# Mutating a minibinder against serine protease pic autotransporter

The target is serine protease pic autotransporter from Dikarya, possibly just one domain of it.

Target sequence: MAAPTEMSTRDISGKYIMSKSLSDDNDEILRLQGVGWMTRKAISIATLYLDVSHFTEDGVEQIVIDQTITGGIKGTKEHRRFDWVERPHEDHIFGPVLGKSNRLTLGELEQDWLKQDWMEESFLDGKIIYTRAMSDTAKSGRTWSAQQAWGFEQVNGEKRYTRHVYFTGPNGEIIQNRLVGPLVDPD

Starting binder sequence: DLEVLKEFLEFIALLIDAGIEQAKSSDMSKEEKIAQAKENLRELGIMTDLYIEYQKEEEAKAQ

Computed backbone of the complex, before any changes:
Amino acid sequence: MAAPTEMSTRDISGKYIMSKSLSDDNDEILRLQGVGWMTRKAISIATLYLDVSHFTEDGVEQIVIDQTITGGIKGTKEHRRFDWVERPHEDHIFGPVLGKSNRLTLGELEQDWLKQDWMEESFLDGKIIYTRAMSDTAKSGRTWSAQQAWGFEQVNGEKRYTRHVYFTGPNGEIIQNRLVGPLVDPD
Amino acid sequence: DLEVLKEFLEFIALLIDAGIEQAKSSDMSKEEKIAQAKENLRELGIMTDLYIEYQKEEEAKAQ
């Protein structure tokens, strides 16, 4: 369902279903991240559910996302701290990765794709949600990075939570994707 | 819950079927098909472990 008019990135807490029909195909990014064929097949046929908690604790903005897929299969669990500190993380899908997050102005974003199409509700004090994940090459032997901006934009005339992804692959591949996550209507 | 287990087993069955179709329609050599099948089975094992982990977390919430 469309996000409420008053909803902003001050608090994106809620349950989302990632829409395959509204989102760009993510298979090639996953392949370049080293995700195996069967796992990509599972992602391609599954429904991805996000359970998002967005809060501030001890002056640090944080977002926790629990992802599950069809059949009760646990996906990733993300814990983003918006303090610009690079932190290692490892999970079963992506292996060892390095991440950092912050609120950035559009001028601080390097890539035009990360700046486009945002509604005003995407900004808090002039800053949008930014995350960067990259391979921990020393541990994984892989080389990639994914920069993302998260916000709200109009998708087919409806307000949606979206992620713009600027991906760089191991051989200099550049992929720019939009991922769209409608809110779940709680019964 | 038996309904969640059923959904999990049905999902795994779809993935196994997809892997069989991969083996039938691929231009891979016999050796490459065997290597891919082994990797697919390893990935399915990881998915099973993630299902079990999710069920343990749900059980903990009920306590």
């Amino acid at each position: 369902m469309a996000a409420p008019t008053e909803m902003s990135t001050r608090d994106i807490s809620g349950k989302y279903i990632m829409s395959k029909s509204l989102s760009d195909d993510n298979d090639e990014i996953l392949r370049l991240q080293g995700v195996g064929w069967m796992t990509r097949k599972a992602i391609s046929i599954a429904t991805l559910y996000l359970d998002v908690s967005h809060f501030t604790e001890d002056g640090v903005e944080q977002i926790v996302i629990d992802q599950t897929i069809t059949g009760g299969i646990k996906g990733t669990k993300e814990h983003r701290r918006f303090d610009w500190v690079e932190r290692p993380h490892e999970d079963h899908i992506f292996g060892p990765v390095l991440g950092k997050s912050n609120r950035l102005t559009l001028g601080e974003l390097e890539q035009d794709w990360l700046k486009q199409d945002w509604m005003e509700e995407s900004f808090l004090d002039g800053k949008i949600i930014y995350t960067r994940a990259m391979s921990d090459t020393a541990k994984s032997g892989r080389t990639w990075s994914a920069q993302q901006a998260w916000g709200f934009e109009q998708v087919n005339g409806e307000k949606r939570y979206t992620r713009h992804v600027y991906f760089t692959g191991p051989n200099g591949e550049i992929i720019q994707n939009r991922l769209v996550g409608p809110l779940v209507d709680p019964d | 819950d038996l309904e969640v287990l059923k959904e999990f087993l049905e999902f795994i069955a779809l993935l196994i079927d997809a892997g069989i179709e991969q083996a039938k329609s691929s231009d891979m050599s016999k050796e490459e098909k065997i290597a891919q099948a082994k990797e697919n089975l390893r990935e399915l094992g990881i998915m099973t472990d993630l299902y079990i982990e999710y069920q343990k977390e749900e059980e903990a919430k009920a306590q």

Every structure and outcome here is a computed prediction, and none is a measurement.

## Round 1: D49E and Y54K

With D49E and Y54K together, predicted binding rises above that of the starting design. Both sit on the binder's second helix. Position 49 makes no lasting contact with the target as either aspartate or glutamate. Y54 lies against the target's T68 and G72, and the lysine keeps those neighbours, adds a hydrogen bond to T68 and reaches target K74.

Nearby, binder L50 gains a backbone-to-backbone hydrogen bond with target K74, and binder Q55 gains a hydrogen bond to the backbone of target G72, although binder E57 now sits near the like-charged target D66. A flexible lysine may let the helix settle closer than the ring does, but neither mutation is tested alone, so the credit belongs to the pair. This variant becomes the reference.

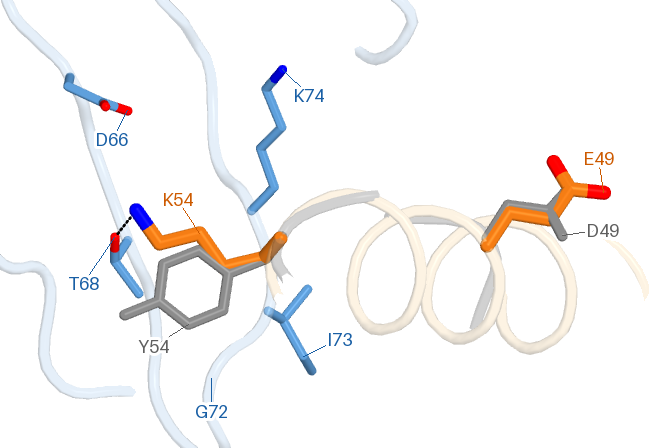
D49E and Y54K near target D66, T68, G72, I73 and K74, with old side chains in gray, new ones in orange and target residues in blue. Throughout, dashed lines are the polar contacts of just the one model drawn; the text counts only contacts that most of the models share.

## Round 2: Q22G

When you put Q22G into the binder, predicted affinity falls sharply. Q22, on the first helix, rests against the target's W37, and with glycine the model no longer places the binder reliably. Glycine leaves no side chain to cover the indole and is also a poor helix former, so either effect could be responsible. Q22 stays.

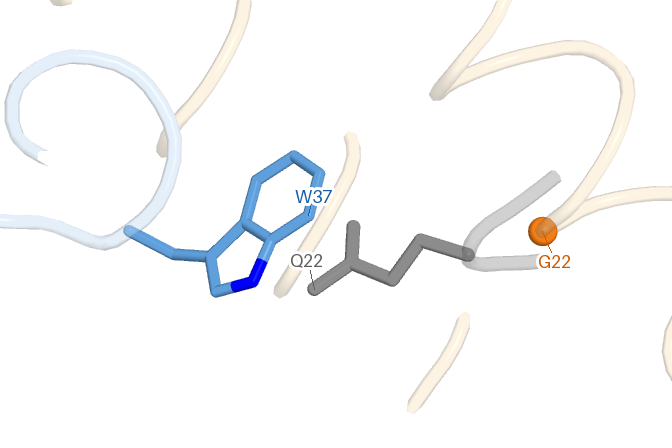
Q22G beside target W37, with the variant overlaid on the reference pose.

## Round 3: M47L

The M47L variant is predicted to bind about as strongly as the reference. M47 reaches from the second helix to target M38, T39 and A42, whereas the shorter, branched leucine only grazes A42 and I73. The thinner contact would suggest a cost, so the contacts do not explain the even result. The reference keeps methionine.

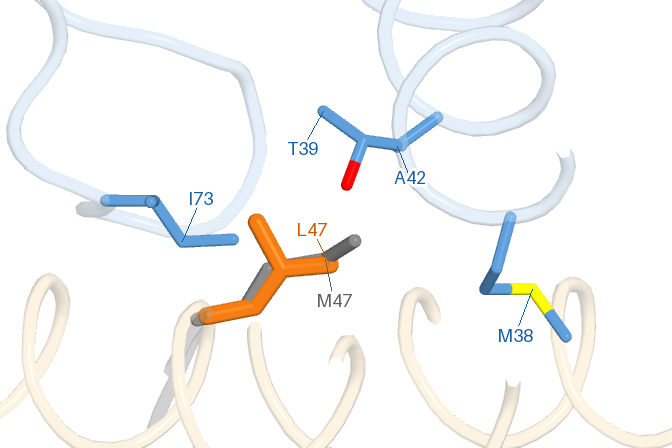
M47L with target M38, T39, A42 and I73.

## Round 4: F11Y

F11Y is strongly destabilizing for the modelled complex. F11, on the first helix, sits among target A42, I45, A46, T70 and I73, a largely nonpolar patch where a helix meets a strand. Tyrosine retains only A42 and I73. The second helix is affected too, as binder K54 leaves target T68 and binder Q55 loses its hydrogen bond to G72.

The likely reading is that the ring fits closely, and the added hydroxyl finds neither room nor a polar partner. We keep F11.

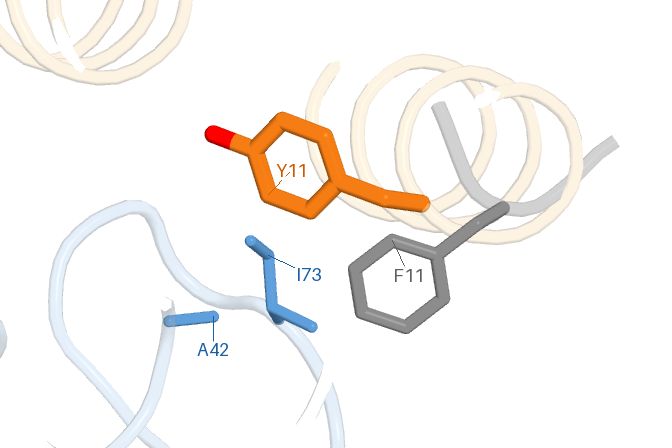
F11Y near target A42 and I73, with the previous binder overlaid on the new pose.

## Round 5: E7D

Given E7D, predicted binding stays level. In the reference, this first-helix glutamate only brushes target G71, and aspartate does the same. The charge is conserved and the contact is marginal, which probably explains why a shorter side chain matters so little. The mutation is not carried forward.

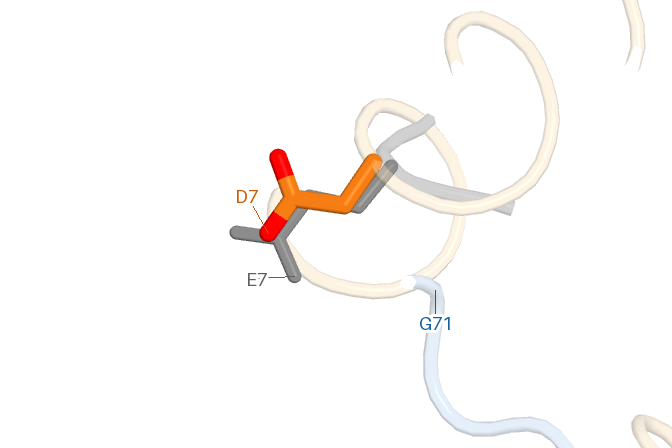
E7D next to target G71.

## Round 6: N40W

Put N40W into the binder and computed affinity drops steeply. N40, on the second helix, lies against target W37 and M38. Those might look like good partners for an indole, but the variant has no dependable binding arrangement. Presumably the space that holds a compact asparagine cannot take so large a ring. The reference is unchanged.

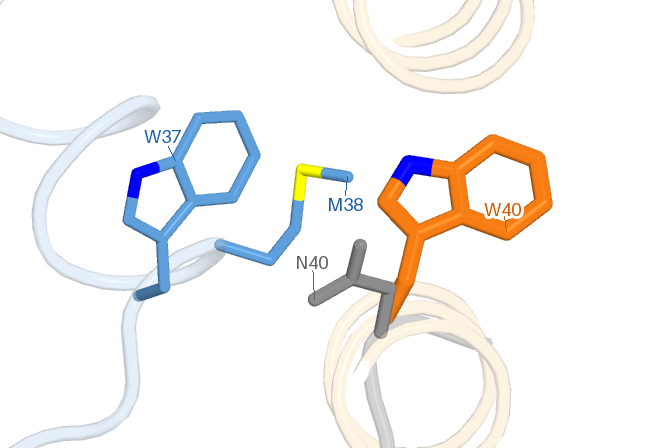
N40W by target W37 and M38, with the variant superposed on the reference pose.

## Round 7: L50K

With L50K, the binder is expected to bind more strongly than the reference. L50, on the second helix, touches target I73, K74 and H92. Lysine preserves the backbone hydrogen bond to K74 and still lies along K74 and H92. It gives up I73, which binder Y51 now contacts.

No new salt bridge appears, and a lysine beside target K74 is not an obvious gain. Its slender chain may supply enough nonpolar surface while letting the charged tip reach water. L50K joins the reference.

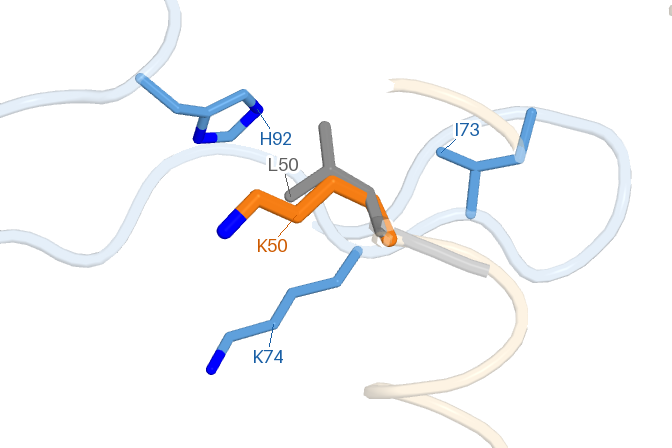
L50K with target I73, K74 and H92.

## Round 8: E7D and F11A

E7D combined with F11A is severely destabilizing in the prediction. Before the change, binder E7 touches target G71, and F11 fills the patch formed by target A42, I45, A46, T70 and I73. Afterwards the binder has no well-defined position on the target.

E7D alone was neutral on the earlier reference, so suspicion falls on F11A, which would leave a hole where the ring was. Taken with F11Y, this suggests a site closely matched to phenylalanine. Neither mutation is kept.

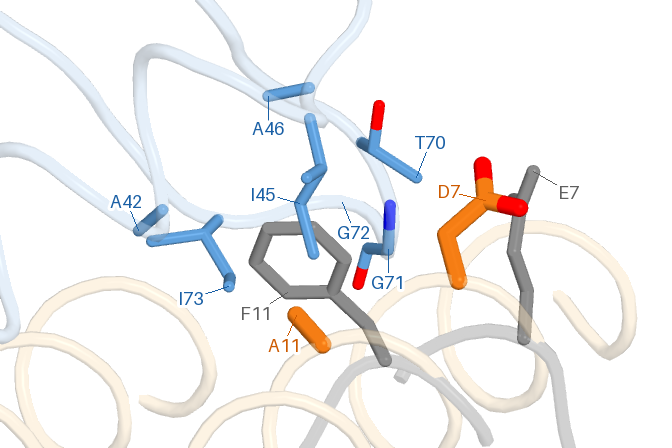
E7D and F11A near target A42, I45, A46, T70, G71, G72 and I73, with the variant overlaid on the reference pose.

## Round 9: K50F

The K50F variant is predicted to bind far more weakly than the reference. K50 runs alongside target K74 and H92, with its backbone hydrogen-bonded to K74, and phenylalanine leaves the model unable to settle on a complex. Leucine is accommodated here and lysine does better, so greater hydrophobicity is apparently no help. A broad, rigid ring may obstruct the close approach of the two backbones. K50 remains.

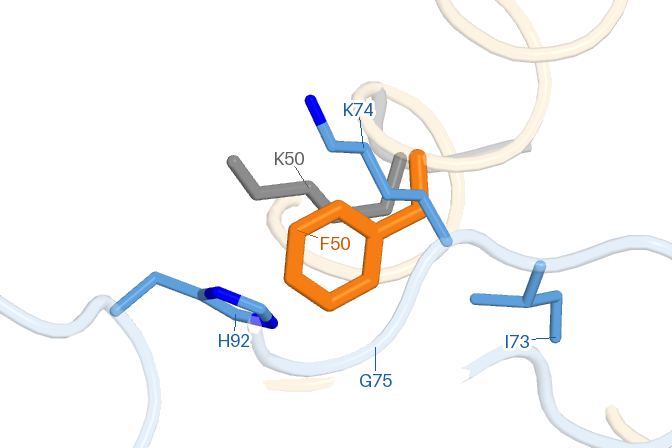
K50F near target I73, K74, G75 and H92, with the variant superposed on the reference pose.

## Round 10: N40D

N40D is neutral for predicted binding. Aspartate touches target M38 just as asparagine does. Elsewhere, binder I46 picks up target H92, while binder Y51 leaves I73 and K54 leaves T68. Set beside N40W, this suggests that size matters more than charge at position 40. The reference retains asparagine.

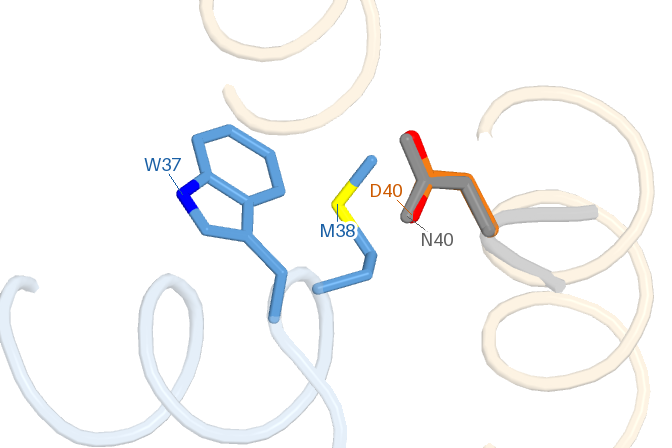
N40D beside target W37 and M38.

## Round 11: V4R

With V4R, modelled binding rises. Position 4 is near the start of the first helix, and valine and arginine both merely skim target G71 and G72. Binder I46 gains target H92, and the Y51–I73 and K54–T68 contacts go, but those same shifts accompanied the neutral N40D.

The contacts therefore do not account for the gain. Arginine is a better helix former than valine and better suited to solvent, which might contribute. V4R is carried into the reference.

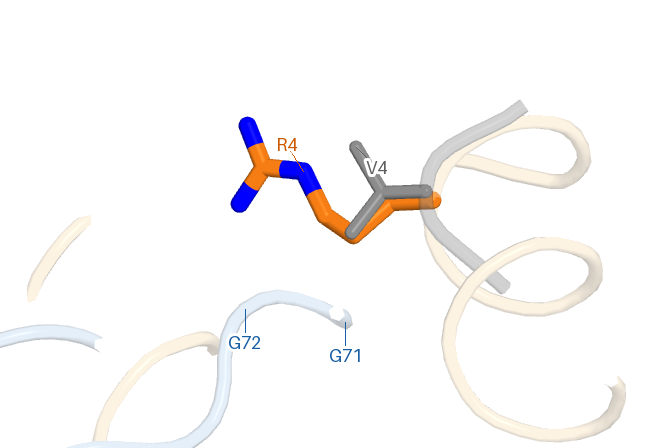
V4R near target G71 and G72.

## Round 12: L15Y

When L15Y goes into the binder, predicted affinity falls a long way. L15, a turn beyond F11, nestles against M38, K41, A42 and I45 on the target's helix. With tyrosine, no convincing complex emerges. Leucine seems to fit the shallow space between these side chains, where a longer, rigid ring with a polar tip would probably push the helices apart. L15 stays.

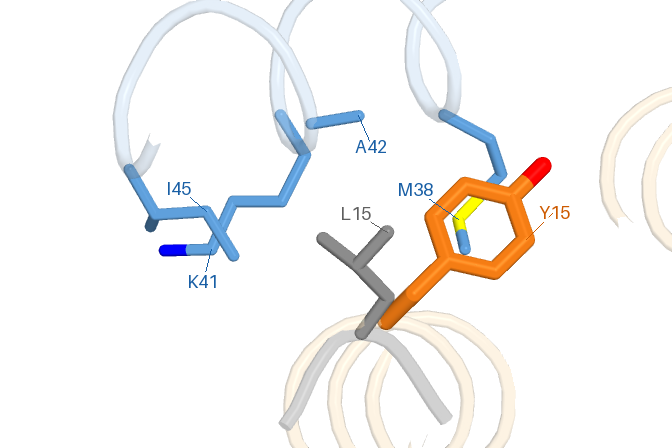
L15Y among target M38, K41, A42 and I45, with the variant overlaid on the reference pose.

## Round 13: M47L

Tried on the current reference, M47L again gives about the same predicted binding strength. Methionine now touches target M38, T39, A42 and I73, and leucine keeps only I73. The agreement with round 3 suggests that methionine's extra reach is dispensable, at least when another hydrophobic side chain takes its place. M47 is retained.

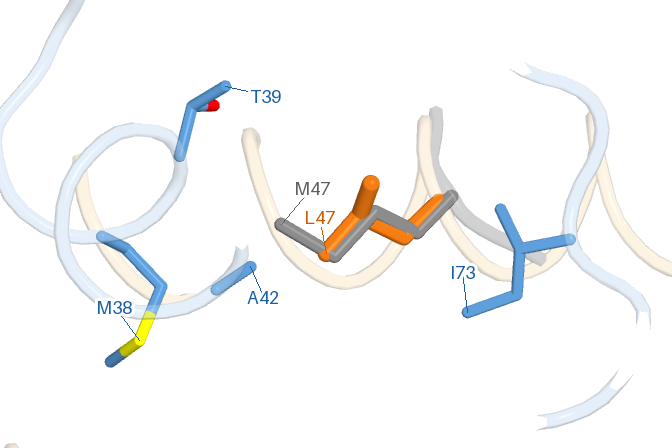
M47L with target M38, T39, A42 and I73.

## Round 14: L44I

L44I is neutral for the computed interaction. Both side chains reach from the second helix to target M38. They have the same volume and similar hydrophobicity, and this contact appears indifferent to where the chain branches. The reference keeps L44.

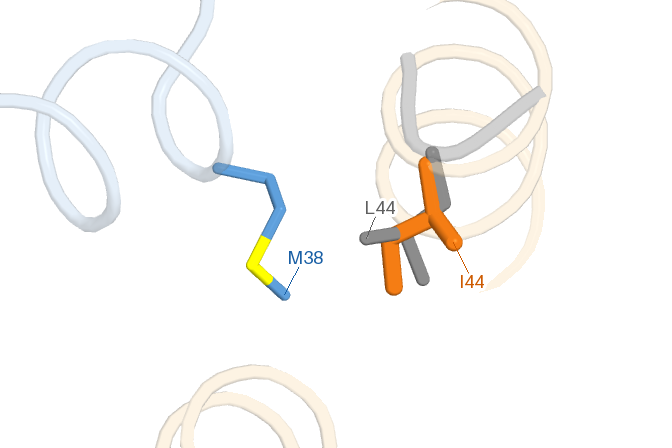
L44I against target M38.

## Round 15: F8L

Given F8L, predicted binding drops, though less than with the mutations at position 11. F8, on the first helix, spans target G71 and I73, and leucine holds I73 but loses G71. Glycine leaves its backbone exposed, and a flat ring probably covers that surface better than a shorter, branched chain. F8 stays.

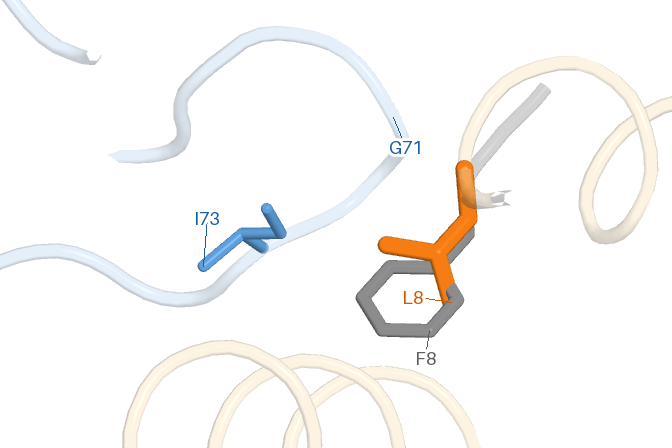
F8L near target G71 and I73.

## The final design

The best design is the reference from round 11, carrying V4R, D49E, L50K and Y54K. It is predicted to bind far better than the starting design, and its interface is modelled with confidence.

Final binder sequence: DLERLKEFLEFIALLIDAGIEQAKSSDMSKEEKIAQAKENLRELGIMTEKYIEKQKEEEAKAQ

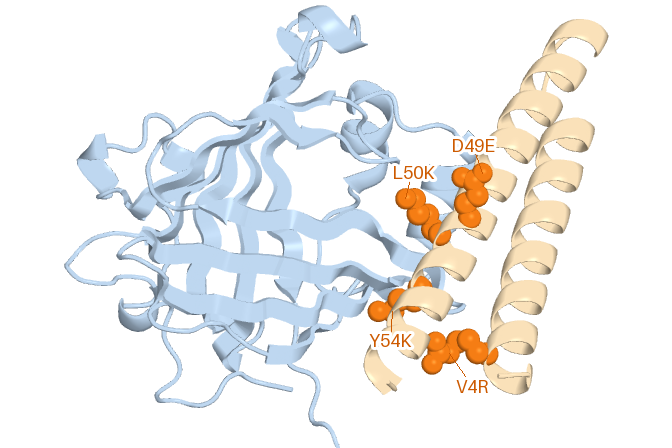
The whole final complex, with the target in pale blue, the binder in pale orange and side chains that differ from the start as orange spheres.

## What this target wants from a binder

The predictions favor a closely fitted nonpolar core on the binder's first helix: phenylalanine at 8 over target G71 and I73, phenylalanine at 11 between the target's helix and strand, and leucine at 15 against M38, K41, A42 and I45. They also favor keeping Q22 against target W37.

On the second helix, they accept a compact residue at 40 (asparagine or aspartate) and medium-sized hydrophobic ones at 44 (leucine or isoleucine) and 47 (methionine or leucine). Binder E43 hydrogen-bonds to target M38 and T39, and E53 and E57 form salt bridges with target K74, although none of these glutamates is tested by mutation. Toward the rim, long, flexible, charged side chains are favored: lysine at 50, arginine at 4, and lysine at 54 in company with E49.

The changes to avoid, by these predictions, are aromatic rings at 15, 40 or 50, a hydroxyl on the ring at 11, and trimming the side chains at 8, 11 or 22.